# Mutating a minibinder against a DUF6299 protein

The target is a DUF6299 domain-containing protein from Streptomycetaceae.

Target sequence: MRNPARLMCTALAGLALATLPVPAGGAEPGDTGRITVDPVGHVTPAGDVRLSGTYRCYGDGSEDPVFVSSTLKQHGANQSVGGTNARCDGRVHRWVNEEHQQWTAFTPGPSRVEAHILRLSERSGLPLPAFLASRERTVVLR

Starting binder: MKKKISKKEKKKFEKLLIKAIALYRKIKYLIKKNKDDKEIREELEKLLNVYKNIIKFLYKQLKNN

Predicted structure:
């Protein structure tokens, strides 16, 4: 980059988007949602990963899409695992996220999973995530 | 999978996917250009992961319809 002042302004604008509340795992943002992660997940030698849990969220009158995202972390590796479309009707539902990876660093044993309920808003012209619930926990892969 | 997405929903997801990919690419570029500022780099890496998850969700919705 030839102009560090311009890069810094662009980076700060991007950072401002990143500073929208991303709660650390275990935060409860009032009545916007709740998410759990099952303590057991599944991994195969072929690279199939399955994570699951429960969620509850409420609609806000918009047609913004809402989904459950999850990230599996083990041995310094980090993998996005699928996504489940969320029904935000105030009732408890299950989520199941599955992913196949040709190469996997994941093995049976302890891991960390970070899960979120995300609503995508485009009111600003950009797809901005709103975090309705977040949870991070240890998950034993089998 | 319980239902196909509507034509209106498909169009919305396609638009969101294009924009999310563009933001993902921009964030990757900013991470590289800010390698000397650890705090900025770490926040951008968190944001990059969020958009990676968004892209994966949107792509899956479109692929299944």
């Amino acid at each position: 980059m030839r102009n560090p002042a311009r890069l810094m302004c662009t980076a700060l604008a991007g950072l401002a988007l990143a500073t929208l509340p991303v709660p650390a795992g275990g935060a409860e943002p009032g009545d916007t949602g709740r998410i759990t992660v099952d303590p057991v997940g599944h991994v195969t030698p072929a690279g199939d990963v399955r994570l699951s849990g429960t969620y509850r969220c409420y609609g806000d009158g918009s047609e913004d899409p809402v989904f459950v995202s999850s990230t599996l972390k083990q041995h310094g590796a980090n993998q996005s695992v699928g996504g489940t479309n969320a029904r935000c009707d105030g009732r408890v539902h299950r989520w199941v996220n599955e992913e196949h990876q040709q190469w996997t660093a994941f093995t049976p044993g302890p891991s960390r999973v970070e899960a979120h309920i995300l609503r995508l808003s485009e009111r600003s012209g950009l797809p901005l995530p709103a975090f309705l619930a977040s949870r991070e926990r240890t998950v034993v892969l089998r | 999978m319980k239902k196909k997405i509507s034509k209106k929903e498909k169009k919305k997801f396609e638009k969101l996917l294009i924009k999310a990919i563009a933001l993902y690419r921009k964030i990757k570029y900013l991470i590289k250009k800010n390698k000397d500022d650890k705090e900025i780099r770490e926040e951008l890496e968190k944001l990059l992961n969020v958009y990676k998850n968004i892209i994966k969700f949107l792509y899956k919705q479109l692929k299944n319809n």

All structures here are computer models, and every binding outcome is predicted from them rather than measured.

## Design 1

Problem: The starting binder is the first template. What does K8L+K15E+I40L+E43Q do to it?

Solution: Predicted affinity is about the same, so the template stays. In the first helix, L8 loses lysine's faint contact with target E63, and position 15 remains unengaged. The binder shifts, and in the second helix L40 meets target A5, R6 and C9, while Q43 meets C9. These new contacts near the target's N-terminus bring no net benefit.

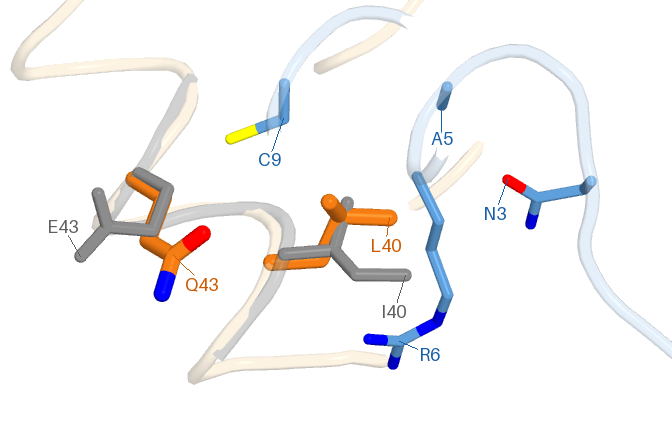
I40L and E43Q near target N3, A5, R6 and C9, with the old binder laid onto the new pose; old side chains are gray, new ones orange and target residues blue. Throughout, dashed lines are the polar contacts of just the one model drawn; the description keeps to bonds found in a majority of the models.

## Design 2

Problem: How does L23H+N53Q, one mutation in each helix, fare?

Solution: Predicted affinity falls sharply, and the template is kept. L23 lay against target L126 and P127, while N53 touched target S69 and hydrogen-bonded to T71 and S80. The mutant cannot be placed reliably. Histidine may be too polar for its patch, or glutamine too long for its site.

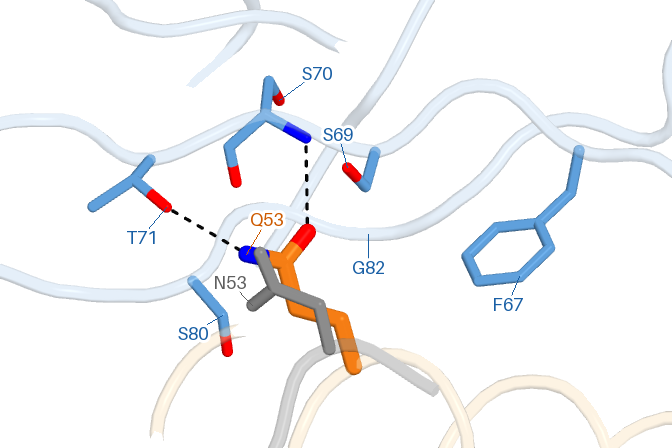
N53Q with target S69, T71, S80 and G82.

## Design 3

Problem: What follows from F13Y+K19N in the first helix?

Solution: The pair is predicted to be harmless, and the template stands. Y13 only grazes target P65, on which phenylalanine rested. N19 gives up lysine's salt bridge to target E122, keeps the hydrogen bond to the G125 backbone and trades P127 for L126. The bridge appears dispensable in this shifted pose.

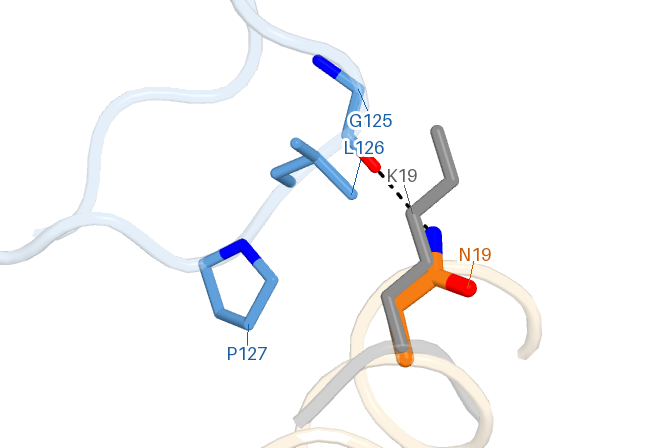
K19N with target G125, L126 and P127, the old binder laid onto the new pose.

## Design 4

Problem: Does L30I+N34Q, late in the first helix and in the following loop, matter?

Solution: Predicted affinity holds steady, as does the template. I30 loses leucine's contacts with target T10 and A11, which suggests they contribute little. Neither amide at position 34 engages the target.

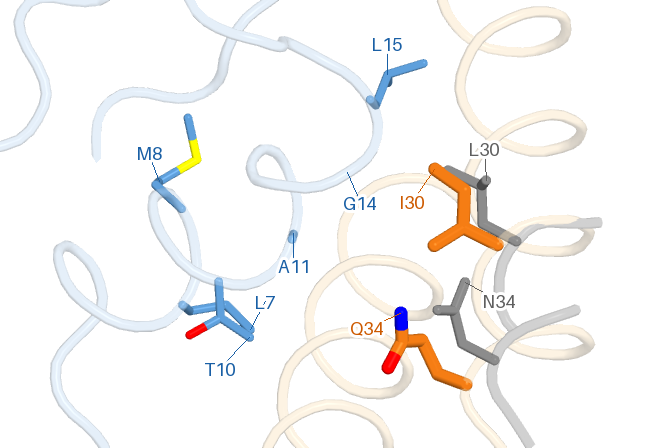
L30I and N34Q near target M8, T10 and A11.

## Design 5

Problem: What is the effect of K33W+N49H?

Solution: There is no clear predicted gain or loss, and no new template. Position 33 stays off the interface. N49 hydrogen-bonded to target T71, whereas H49 lies against T71, N78 and Q79 and bonds to S80. The binder shifts and its first helix loses contacts with target P65, E122 and G125, perhaps offsetting the new ones.

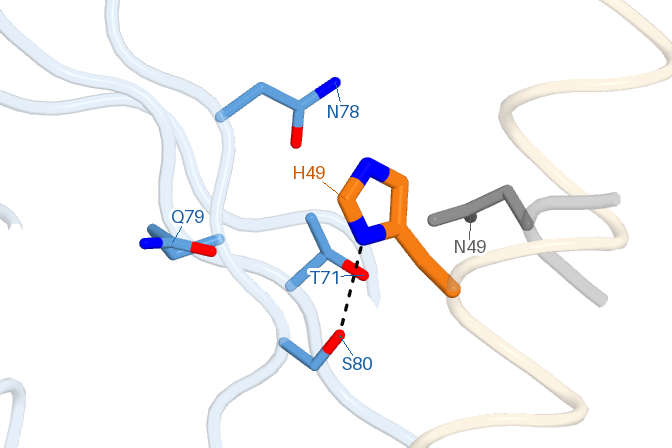
N49H with target T71, N78, Q79 and S80.

## Design 6

Problem: How does the binder respond to K33Q+L47M+I54W+F57L?

Solution: A large predicted loss leaves the template in place. Positions 33 and 47 had no lasting contacts, but I54 sat against target F67, L120 and P129, and F57 against F67, G83 and N85. No dependable complex emerges. Tryptophan plausibly overfills the hydrophobic site at 54, though it is not tested alone.

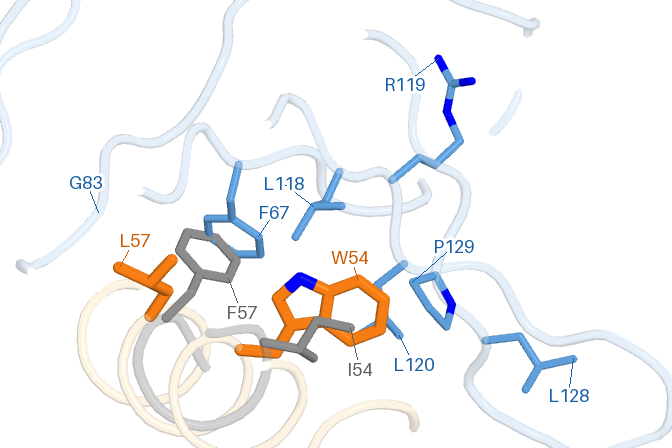
I54W and F57L with target F67, G83, L120 and P129.

## Design 7

Problem: What does K2E+L16I change?

Solution: Predicted affinity hardly moves, so the template remains. Position 2 is unengaged with either charge. L16 touched target E122, and the β-branched I16 also reaches P65 and P127. Meanwhile binder I54 loses target P129, so extra contact at one position need not improve the whole.

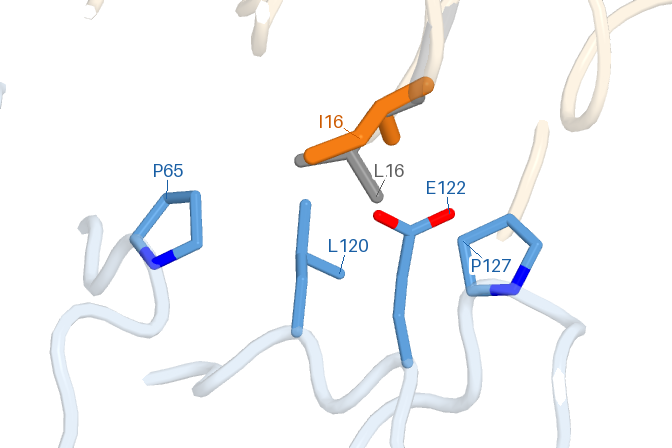
L16I with target P65, E122 and P127.

## Design 8

Problem: What comes of L23I+K52G+N53D+F57Y?

Solution: Predicted affinity is far lower, and the mutations are dropped. The binding mode is too uncertain to read new contacts. Glycine may weaken the second helix where K52 brushed target S80. Aspartate cannot donate hydrogen bonds to target T71 or S80 as asparagine can, and tyrosine adds bulk near G83. Any of these could contribute.

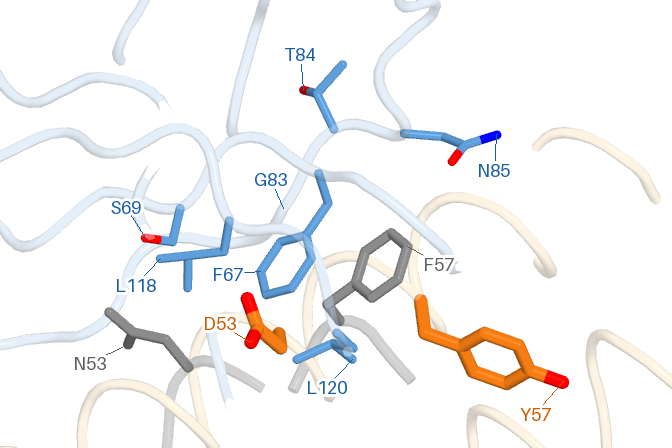
N53D and F57Y near target F67, S69, G83 and N85, with the variant laid onto the earlier design's pose.

## Design 9

Problem: How does L23I+F57A compare with the template?

Solution: Predicted affinity rises greatly, and this becomes the template. I23 keeps target P127 but leaves L126. A57 retains target F67 and G83 and exchanges N85 for T84. As the binder shifts, its K12 forms a salt bridge with target D64, and its N49 engages N78 and S80. Glycine-rich surface offers no obvious pocket for a ring, so alanine may let the helix sit better, but neither mutation is isolated.

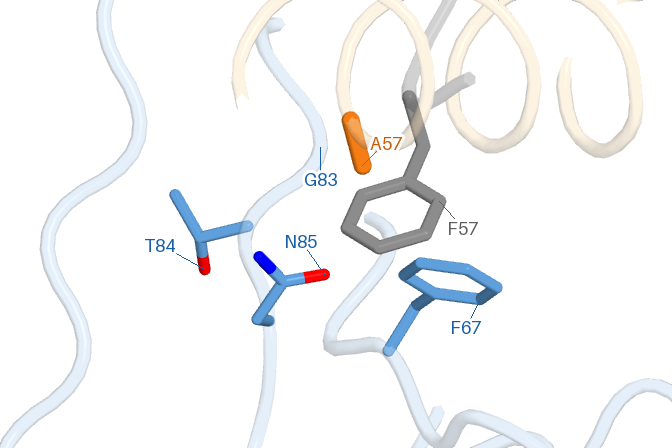
F57A with target F67, G83, T84 and N85.

## Design 10

Problem: What does K19L+K26D+E42R+K56F do to this template?

Solution: The set is predicted to be harmful and is discarded. F56 touches target G82 and G83 but lacks lysine's hydrogen bond to S80 and salt bridge to E99. L19 loses the bridge to target E122, although binder K15 takes it up. D26 skims target C9 and A13, and R42 stays clear. Since design 3 tolerates losing K19, K56F is the likelier cause.

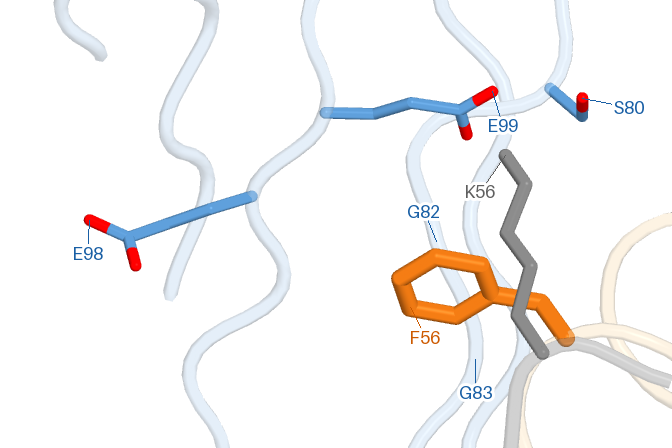
K56F with target S80, G82, G83 and E99.

## Design 11

Problem: Does L16Y+I40L alter the prediction?

Solution: Predicted affinity is essentially unchanged, and design 9 remains the template. Y16 keeps leucine's contacts with target P65, L120 and E122, reaches S121 and P127, and hydrogen-bonds to D64 and the E122 backbone. Position 40, previously free, meets target A5, R6 and C9. Binder K56 and A57 lose target G82 and T84 respectively, possibly cancelling any benefit.

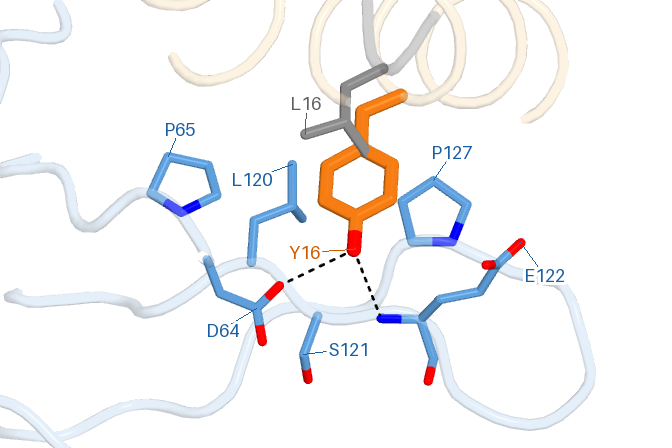
L16Y with target D64, P65, L120, E122 and P127.

## Design 12

Problem: What happens with I23V+K38Y?

Solution: The pair is predicted to be neutral and is not carried forward. Valine touches target P127 as isoleucine does, so the smaller hydrophobic side chain seems sufficient. Position 38 stays away from the target.

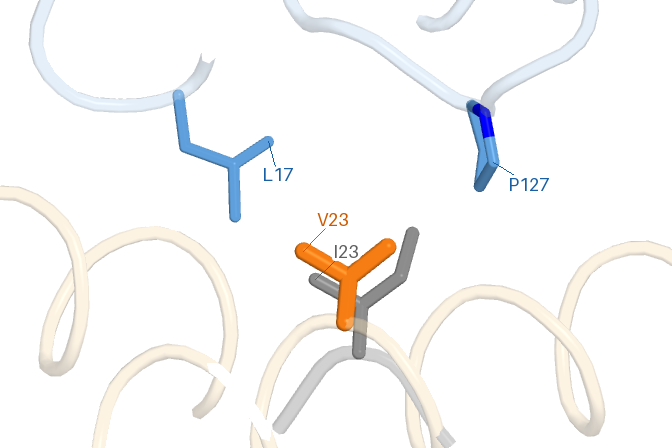
I23V with target L17 and P127.

## Design 13

Problem: What is the result of K12I+A57Q?

Solution: Predicted affinity falls steeply, so the template is retained. I12 touches target E63 but cannot form lysine's salt bridge to D64. Q57 keeps target F67 and G83 but loses T84, while binder N49 parts from S80 and N53 from S69 and G82. The longer glutamine may prop the helix away, though the lost bridge could also matter.

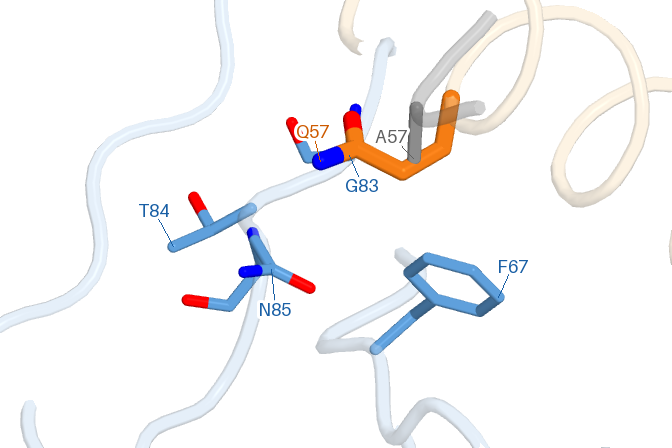
A57Q with target F67, G83, T84 and N85.

## Design 14

Problem: How does M1D+A20S+I40L+N53S fare?

Solution: Predicted affinity is higher, making this the new template. D1 loses methionine's contact with target R87, S20 lightly touches L120 as well as P127, and position 40 remains unengaged. S53 keeps contact with target S69 and a hydrogen bond to the G82 backbone, but lacks asparagine's bonds to S69 and S70. The binder shifts, and its K12 loses the bridge to target D64. The contacts do not explain the gain, though serine may fit the tight space more easily.

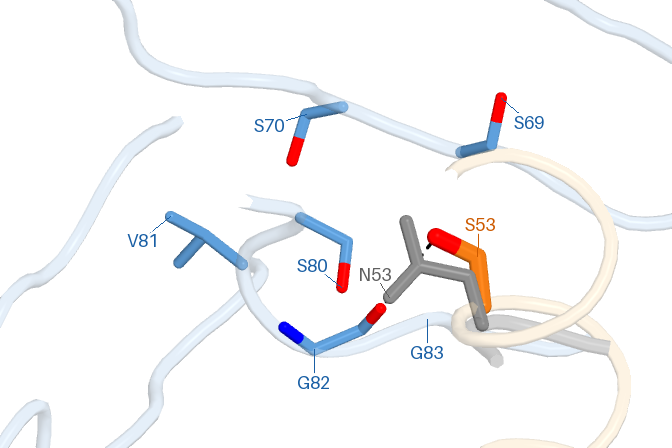
N53S with target S69, S70, G82 and G83.

## Design 15

Problem: What does L40F+Y51K, both in the second helix, do?

Solution: The result is a predicted loss, and the template stays. F40 newly reaches target A5, R6 and C9. K51 preserves tyrosine's hydrogen bond to the backbone of target P127 but loses its contact with P129. Aromatic rings pair well with proline, so the missing ring is a plausible cause.

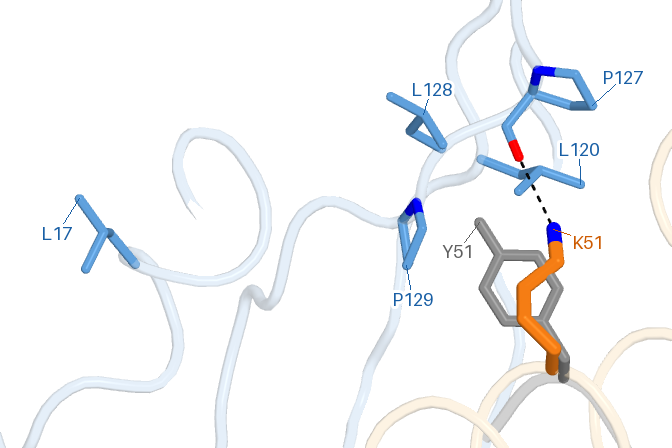
Y51K with target P127, L128 and P129.

## Design 16

Problem: What is predicted for N34L+N49H+S53H+K60T?

Solution: Predicted affinity is much lower, and the template is unchanged. L34 finds target R6 and C9, but H49 loses asparagine's hold on N78 and S80. H53 bonds to target S80 in place of serine's contacts with S69 and G82, and T60 lacks lysine's hydrogen bond to the G83 backbone. Binder I54 also leaves target F67, suggesting that added bulk displaces the helix.

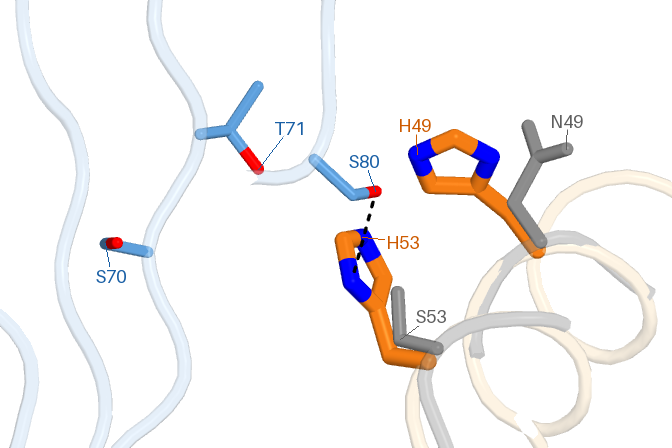
S53H and N49H with target S70, T71 and S80, the old binder laid onto the new pose.

## Design 17

Problem: What effect does L16Y+Q61N have?

Solution: Predicted affinity stays about level, so neither mutation is adopted. Y16 adds target L120, P127 and an E122 backbone hydrogen bond to leucine's contacts with P65 and E122. N61 bonds to target N85 just as glutamine does. Binder V50 loses target P129 and A57 loses T84, so tyrosine again seems to redistribute contact without net benefit.

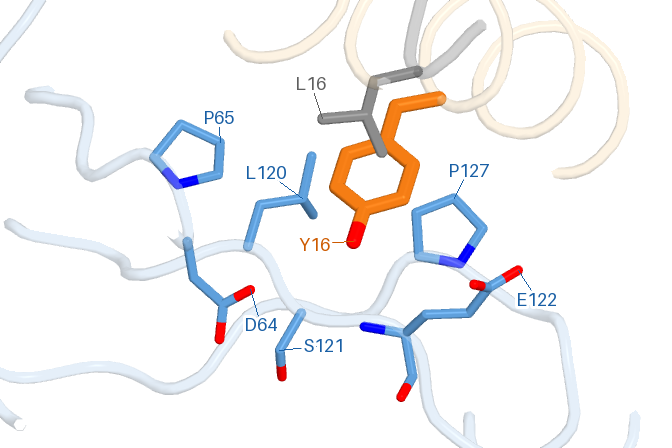
L16Y with target P65, L120, E122 and P127.

## Design 18

Problem: How does N34M+D36Q+S53H+K60Q compare with the template?

Solution: The set is predicted to be very harmful and is rejected. Loop positions 34 and 36 remain unengaged. H53 bonds to target T71 and S80 instead of the G82 backbone, and Q60 loses the bond to G83. Binder N49 leaves target N78 and S80, and I54 leaves F67. Design 16 also combines S53H with replacement of K60, so crowding at 53 and the lost backbone bond both remain suspects.

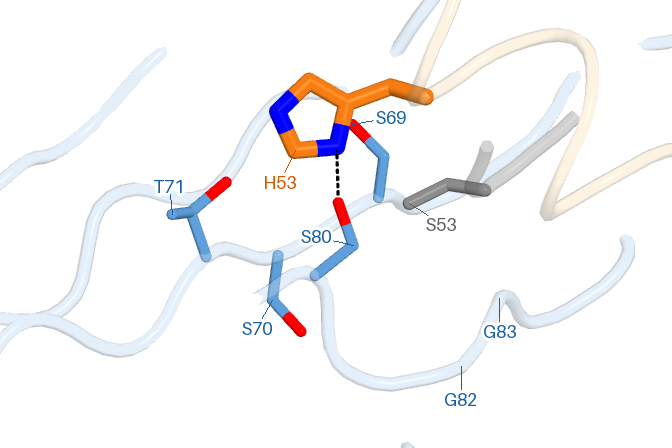
S53H with target S69, T71, S80 and G82.

## What the predictions favor

The best is design 14, carrying M1D+A20S+L23I+I40L+N53S+F57A. Its modelled interface is confident, and its predicted affinity is far higher than the starting binder's.

Final binder: DKKKISKKEKKKFEKLLIKSIAIYRKIKYLIKKNKDDKELREELEKLLNVYKSIIKALYKQLKNN

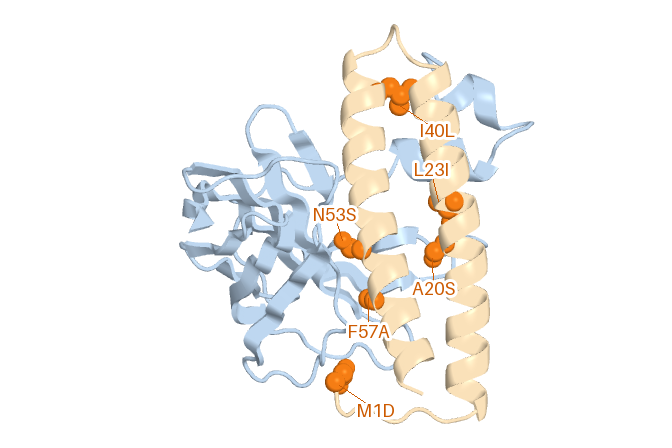
The final complex, with the target pale blue, the binder pale orange and side chains that differ from the start shown as orange spheres.

The binder's second helix carries most of the interface. The predictions favor small side chains at 53 and 57, serine and alanine, facing target S69 and G82 to T84. Hydrophobic V50, I54 and L58 cover the target patch formed by F67, L118, L120, P129 and F131, with aromatic Y51 against P129. Polar residues line the edge: binder N49 bonds to target N78, K56 to S80 and E99, K60 to the G83 backbone, and an amide at 61 to N85.

The first helix is more tolerant. Isoleucine or valine at 23 suits target P127, and leucine, isoleucine or tyrosine at 16 fits beside P65 and E122. Extra contacts with the target's N-terminus bring no predicted gain.

The predictions argue against bulk at binder positions 53, 54 and 57, and against giving up Y51, K56 or K60. Because every design combines mutations, each of these preferences is an inference.